Engineer: The target is the exported alanine and valine rich protein from Mycobacterium: MDNGTFIADVTVSSVAPCDPPPGFGYTREGTYKGFPGSTVDRADVTIRAIRVPNPYILATVFSFNGVTPNADAYKPRASDAPDALDNVLVNAPNGAIVRGGVYWDAYRDPVSNVVLLDKKTGYHLAQWNL

The starting design is an 80-residue minibinder: GKKYRLELIENNEGDLFKYIILSKDIESGKVVDFIVLYKKGSVDVSRRITEEIFEKIIEAMKKNGVDYKLYEEELREKIQ

Structure prediction before any mutation:
Amino acid sequence: MDNGTFIADVTVSSVAPCDPPPGFGYTREGTYKGFPGSTVDRADVTIRAIRVPNPYILATVFSFNGVTPNADAYKPRASDAPDALDNVLVNAPNGAIVRGGVYWDAYRDPVSNVVLLDKKTGYHLAQWNL
Amino acid sequence: GKKYRLELIENNEGDLFKYIILSKDIESGKVVDFIVLYKKGSVDVSRRITEEIFEKIIEAMKKNGVDYKLYEEELREKIQ
């Protein structure tokens, strides 16, 4: 009886600016930016998929938010990045270790901390001070 | 970086709980947080464990094949 059970070990090892991934939604409006110093930031995430029958639970239930030194918080932005976490989990067998990225539009300050939270409640479940 | 165990038990049937979320800091072995969402009426977050809620959490873990012994003692310490 494994109805939507998700068991995984999760770590974030780094955050750094990057080129926008494919389909990031950096549209004409994004390229018209008026915010000097804005970046796309990427967290490097490692997941040990202990029991993940539905790979989309991670994105539908949890959020990896990028937090800045000034207490701004960015929600992850969906894209066609080949290394998006749900993409790397789709074919991962139980016990597999996969590596992927979470991407933010850091239109203000760059991300300095990553917080994993429950989307429904906003409660923090994990934090990485990078 | 820090490594966290995330456990979510989602039940698609008409149980009292919709799902339980736990996070555990693997290095310290401490539960960071837990969230129980009730199906009846509105969605509720519970961080307050009564004896009744504790028993239902353990039952849900057993039903879904989660090793409740990893969490039982620390959750029991939170009973109010």

Where do they meet?

Analyst: The binder's first strand pairs with the target strand running from Phe6 to Val10, while neighbouring binder strands cover target residues Asp118 to Leu125. All structures and binding effects here are predicted, not measured. Each trial edits the template, the best binder so far.

Engineer: What comes of arginine 5 to serine, glutamate 10 to tyrosine and arginine 47 to leucine?

Analyst: The variant scores far below the template, with no reliable placement. Serine cannot keep Arg5's salt bridge to target Asp9, a plausible cost, though the other edits may contribute.

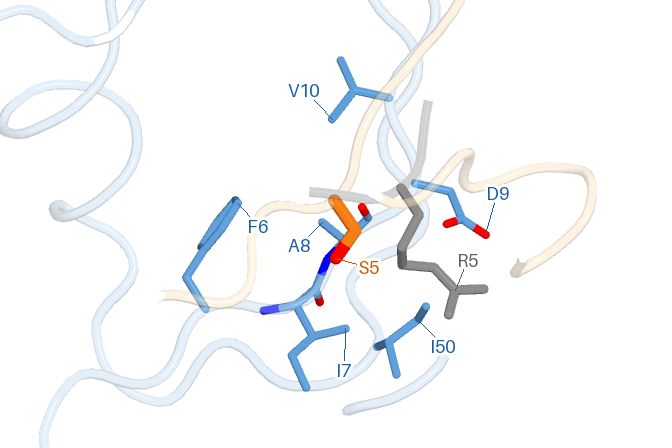
Arginine 5 to serine, overlaid on the template's pose near target Asp9 and Ile50, with the old side chain gray, the new orange and target residues blue. Dashes in these pictures mark polar contacts in a single prediction; the description keeps to bonds found in a majority of the models.

Engineer: And lysine 3 to tyrosine, serine 23 to tyrosine and lysine 63 to valine?

Analyst: They are expected to hurt badly, and the pose is uncertain. Lys3 lay against target Asp9, Ser23 hydrogen-bonded to target Leu125's backbone, and Lys63 had no stable contact. Crowding by the rings is one possibility.

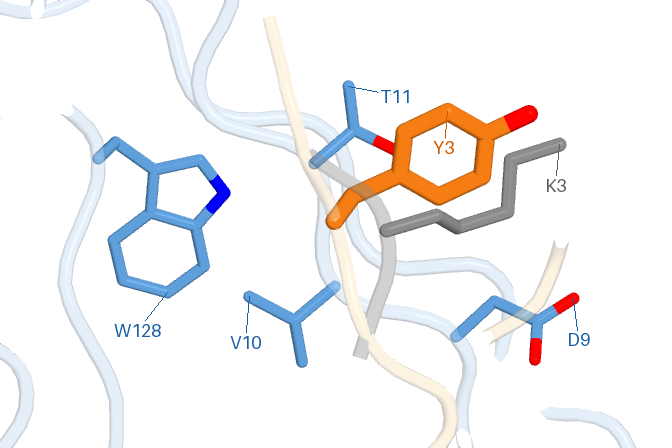
Lysine 3 to tyrosine, near target Asp9 and Thr11.

Engineer: What about aspartate 33 to asparagine with asparagine 64 to lysine?

Analyst: This is predicted to bind more tightly and becomes the template. Position 33 goes from grazing the target to hydrogen-bonding with its His124 backbone. On the helix, Lys64 forms a salt bridge with target Asp2, where asparagine had a backbone hydrogen bond to target Arg51. Either edit could explain the gain.

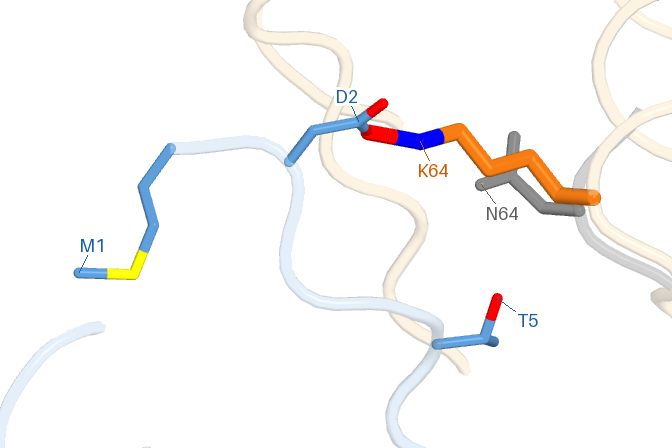
Asparagine 64 to lysine, near target Asp2.

Engineer: How about lysine 3 to tryptophan, asparagine 12 to alanine and serine 23 to tyrosine?

Analyst: The result is inferior by the score. Trp3 spreads onto target Val10 and Thr11, Ala12 sits clear, and Tyr23 trades a hydrogen bond for contact with target Phe62 and Leu116. Binder Ile21 loses target Leu125, so the added bulk may displace useful packing.

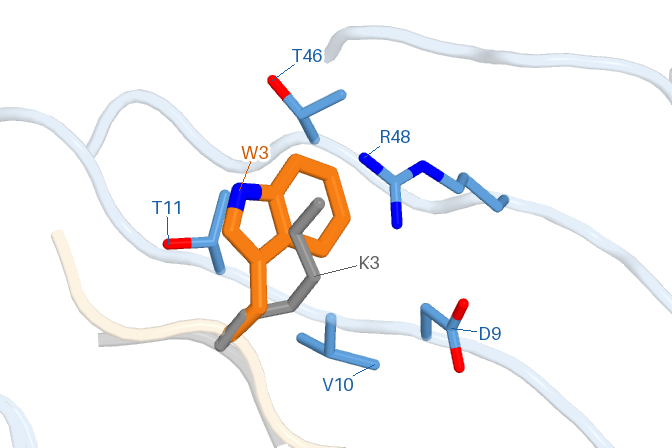
Lysine 3 to tryptophan, near target Asp9, Val10 and Thr11.

Engineer: What does glutamate 13 to tyrosine do?

Analyst: It is predicted to bind much more weakly, without a dependable pose. This loop glutamate had no lasting target contact, so the contacts leave the drop unexplained.

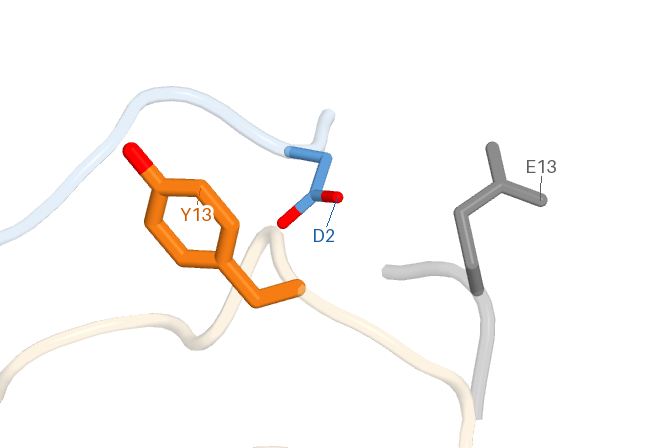
Glutamate 13 to tyrosine, overlaid on the template's pose near target Asp2.

Engineer: And lysine 3 to isoleucine, glutamate 7 to leucine and leucine 8 to methionine?

Analyst: They are expected to help, and all carry forward. Ile3 still meets target Asp9. Leu7 lies against target Ile7, probably a better partner for leucine than for charged glutamate. Met8 keeps the backbone pairing and target Val61, but gives up packing with target Phe6 and Ile57. No edit earns the credit alone.

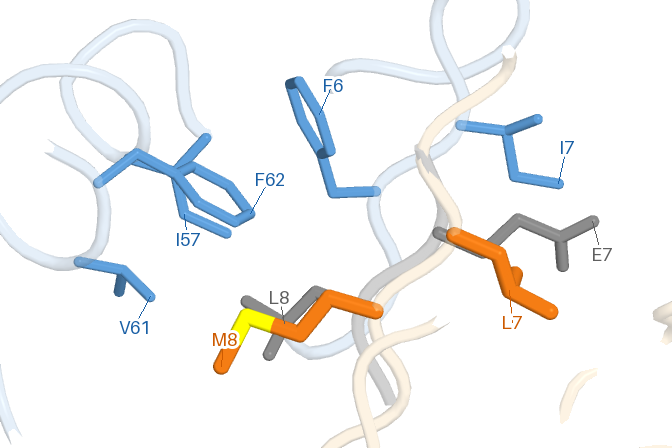
Leucine 8 to methionine and glutamate 7 to leucine, near target Phe6, Ile7 and Val61.

Engineer: What happens with asparagine 33 to leucine?

Analyst: It scores about level, so the template stays. The hydrogen bond to target His124 and the contact with target Tyr123 disappear, suggesting that neither is essential.

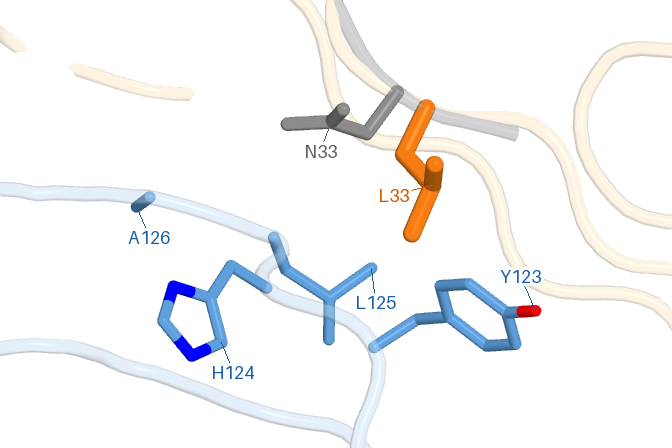
Asparagine 33 to leucine, near target Tyr123 and His124.

Engineer: And leucine 6 to isoleucine, in the pairing strand?

Analyst: It scores above the template and replaces it. Ile6 keeps the backbone bond to target Ala8 and contact with target Phe6 and Leu116, while exchanging target Val10 for Phe62. Branching near the backbone favors strands and may also fit this hydrophobic patch better.

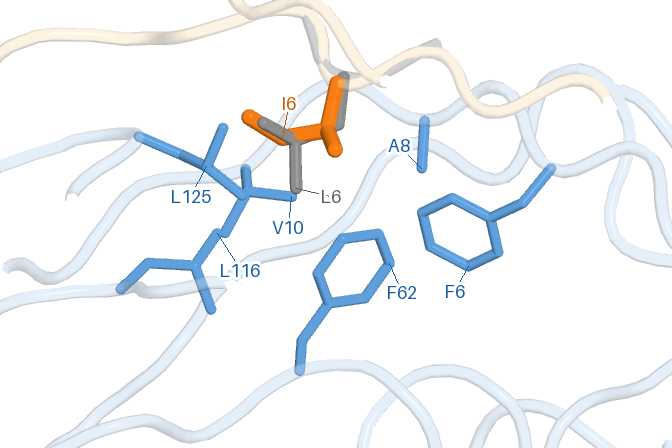
Leucine 6 to isoleucine, near target Phe6, Phe62 and Leu116.

Engineer: How do lysine 2 to phenylalanine and methionine 8 to valine fare?

Analyst: They are far inferior by the score. Phe2 preserves the backbone bonds to target Thr11 and Trp128. The shorter Val8 touches target Phe6 but loses Val61, and binder Ser23 loses its hydrogen bond. Reduced reach may matter, though it is not isolated.

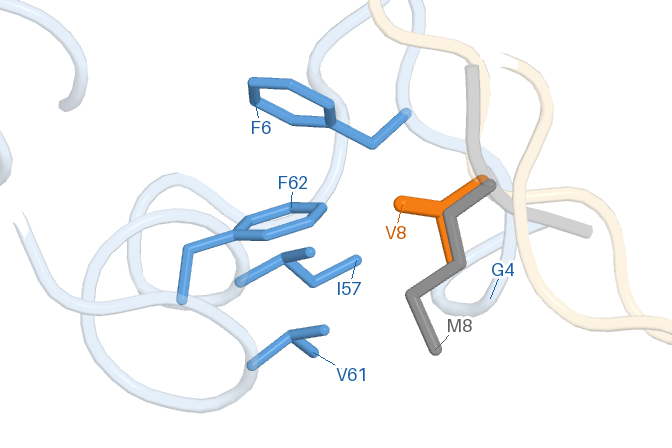
Methionine 8 to valine, near target Phe6, Val61 and Phe62.

Engineer: What of methionine 8 to lysine, isoleucine 35 to threonine and lysine 64 to asparagine?

Analyst: Much weaker binding is predicted, and the binder shifts. Lys8 loses target Val61 and Phe62, Thr35 lets go of target Asp118, Tyr123 and Leu125, and Asn64 lacks the salt bridge to target Asp2. Losing both hydrophobic cover and a charge pair probably adds up.

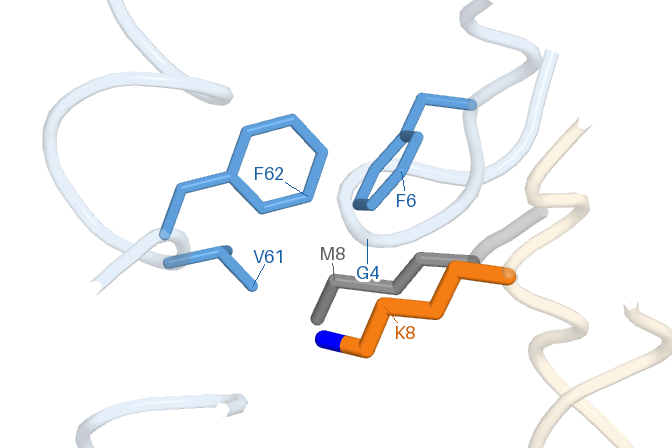
Methionine 8 to lysine, near target Phe6, Val61 and Phe62.

Engineer: And lysine 2 to isoleucine with tyrosine 4 to lysine?

Analyst: This scores far lower, with no trustworthy pose. Lys2 bonded through its backbone, but Tyr4 rested on target Ala126 and Trp128 and hydrogen-bonded to the target's Gln127 backbone. Losing that ring is the likelier cause.

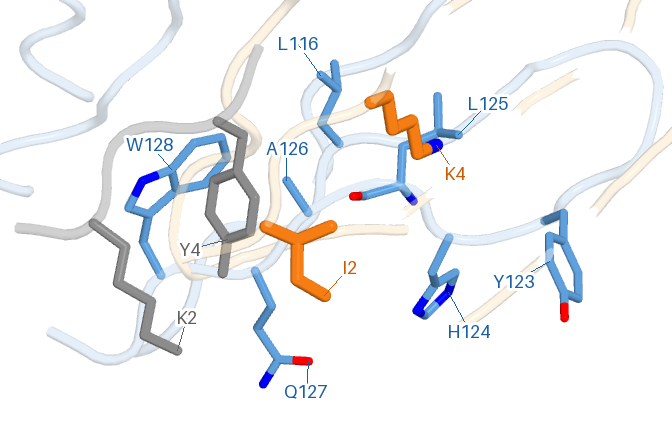
Tyrosine 4 to lysine and lysine 2 to isoleucine, overlaid on the template's pose near target Ala126, Gln127 and Trp128.

Engineer: What does valine 45 to glutamate do, on the fourth strand?

Analyst: It is expected to hurt. Valine nestled against target Thr121 and Tyr123, whereas glutamate only brushes Tyr123. A carboxylate probably prefers water to that surface.

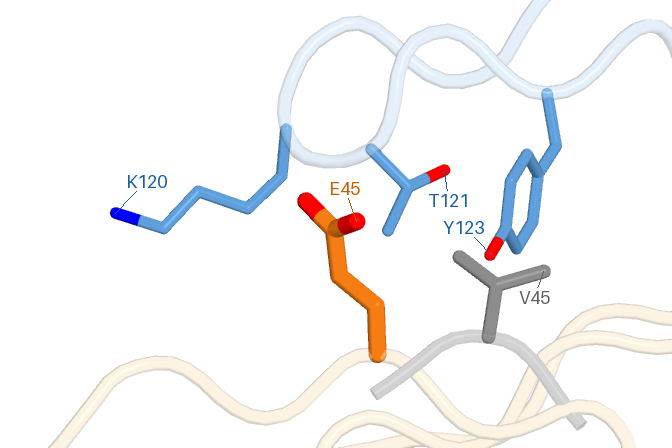
Valine 45 to glutamate, near target Thr121 and Tyr123.

Engineer: How about arginine 5 to isoleucine with glycine 65 to tyrosine?

Analyst: The pair is predicted to bind far more weakly, and its placement is unreliable. Arg5 touched target Ile7 and Ile50 and paired with Asp9, a salt bridge isoleucine cannot make. Gly65 only skimmed target Arg51, but replacing it could strain its loop.

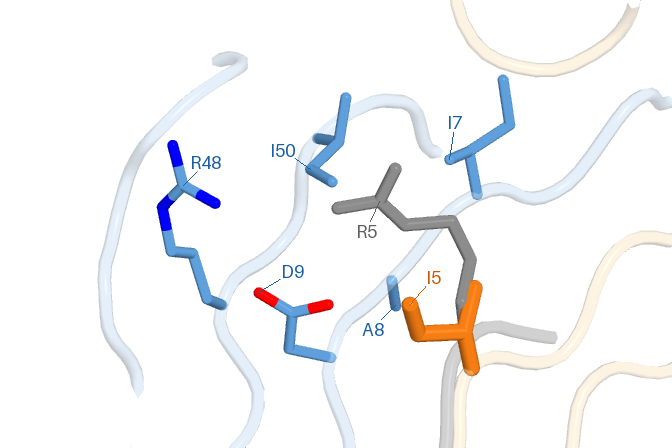
Arginine 5 to isoleucine, near target Ile7, Asp9 and Ile50.

Engineer: And asparagine 33 to histidine, valine 45 to leucine and valine 66 to alanine?

Analyst: They score well below the template. His33 keeps the bond to target His124, but Leu45 loses target Thr121 and Ala66 loses target Ile7. Binder Lys64's salt bridge also goes, so the cost may be spread out.

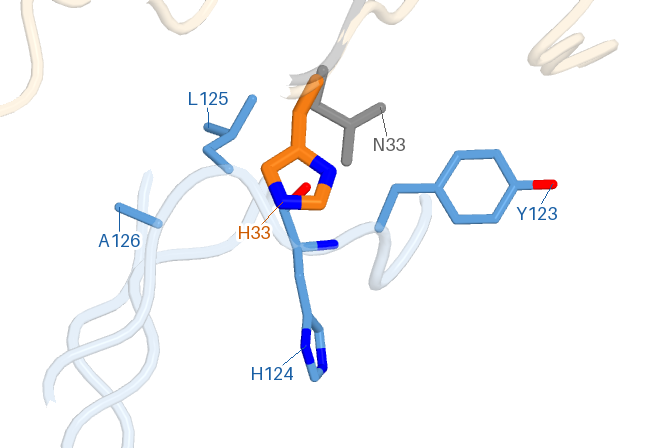
Asparagine 33 to histidine, near target His124 and Leu125.

Engineer: What about isoleucine 6 to valine with phenylalanine 34 to isoleucine?

Analyst: Predicted binding is about unchanged, and the template stands. Val6 loses target Leu116 but retains Phe6 and Phe62, consistent with a branched residue suiting this spot. Position 34 goes from scant contact to none that persists.

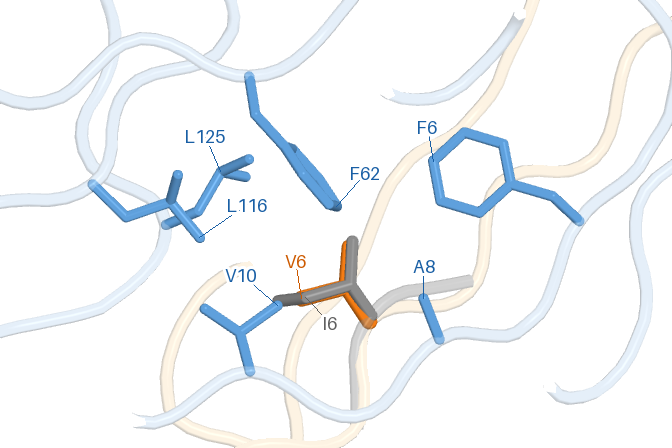
Isoleucine 6 to valine, near target Phe6, Phe62 and Leu116.

Engineer: And leucine 7 to asparagine with glycine 65 to serine?

Analyst: Weaker binding is predicted. Asn7 still touches target Ile7, but an amide is probably a poorer match for it. Ser65 loses a marginal contact with target Arg51 and may constrain the loop.

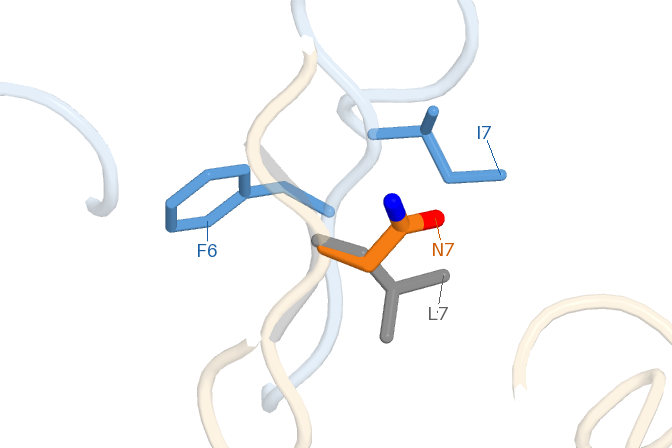
Leucine 7 to asparagine, near target Phe6 and Ile7.

Engineer: What comes of serine 23 to alanine with valine 31 to isoleucine?

Analyst: The pair is superior by the score and is kept. Ala23 stays against target Leu125 without serine's hydrogen bond, and position 31 has no stable contact before or after. A small nonpolar residue may suit Leu125, but the contacts do not settle the cause.

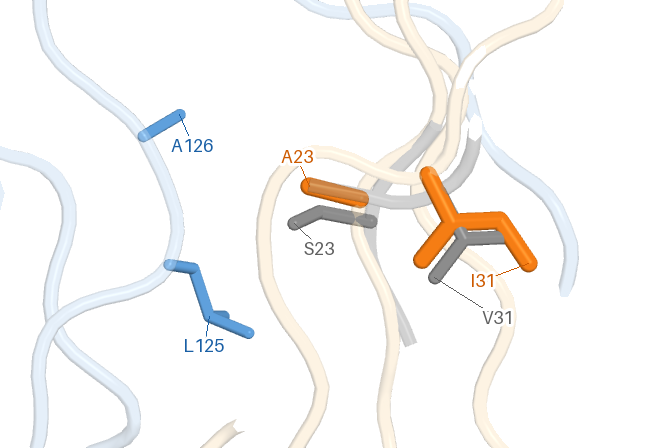
Serine 23 to alanine and valine 31 to isoleucine, near target Leu125 and Ala126.

Engineer: Which design is best overall?

Analyst: That one, which scores far above the start and has a confidently predicted interface: GKIYRILMIENNEGDLFKYIILAKDIESGKIVNFIVLYKKGSVDVSRRITEEIFEKIIEAMKKKGVDYKLYEEELREKIQ

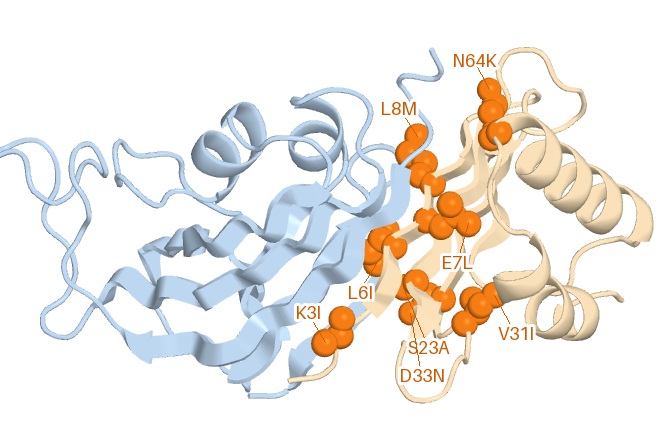
The final complex, with the target pale blue, the binder pale orange and side chains that differ from the start as orange spheres.

Engineer: What does this target want from a binder?

Analyst: The predictions favor a strand paired through binder positions 4, 6 and 8 with target Val10, Ala8 and Phe6. Along it they favor aromatic Tyr4 against target Trp128, a branched hydrophobic residue at 6, and nonpolar Leu7 and Met8. Binder Ile21, Ala23, Ile35 and Val45 supply nonpolar cover for the target's Asp118 to Leu125 stretch, while binder Arg5 and Lys64 pair with target Asp9 and Asp2.

They disfavor glutamate at binder position 45 and, for unclear reasons, tyrosine at 13. Large rings at 3 and 23, polar replacements at 4, 7, 8 and 35, and removal of either salt bridge also look best avoided, though that evidence comes from combined edits.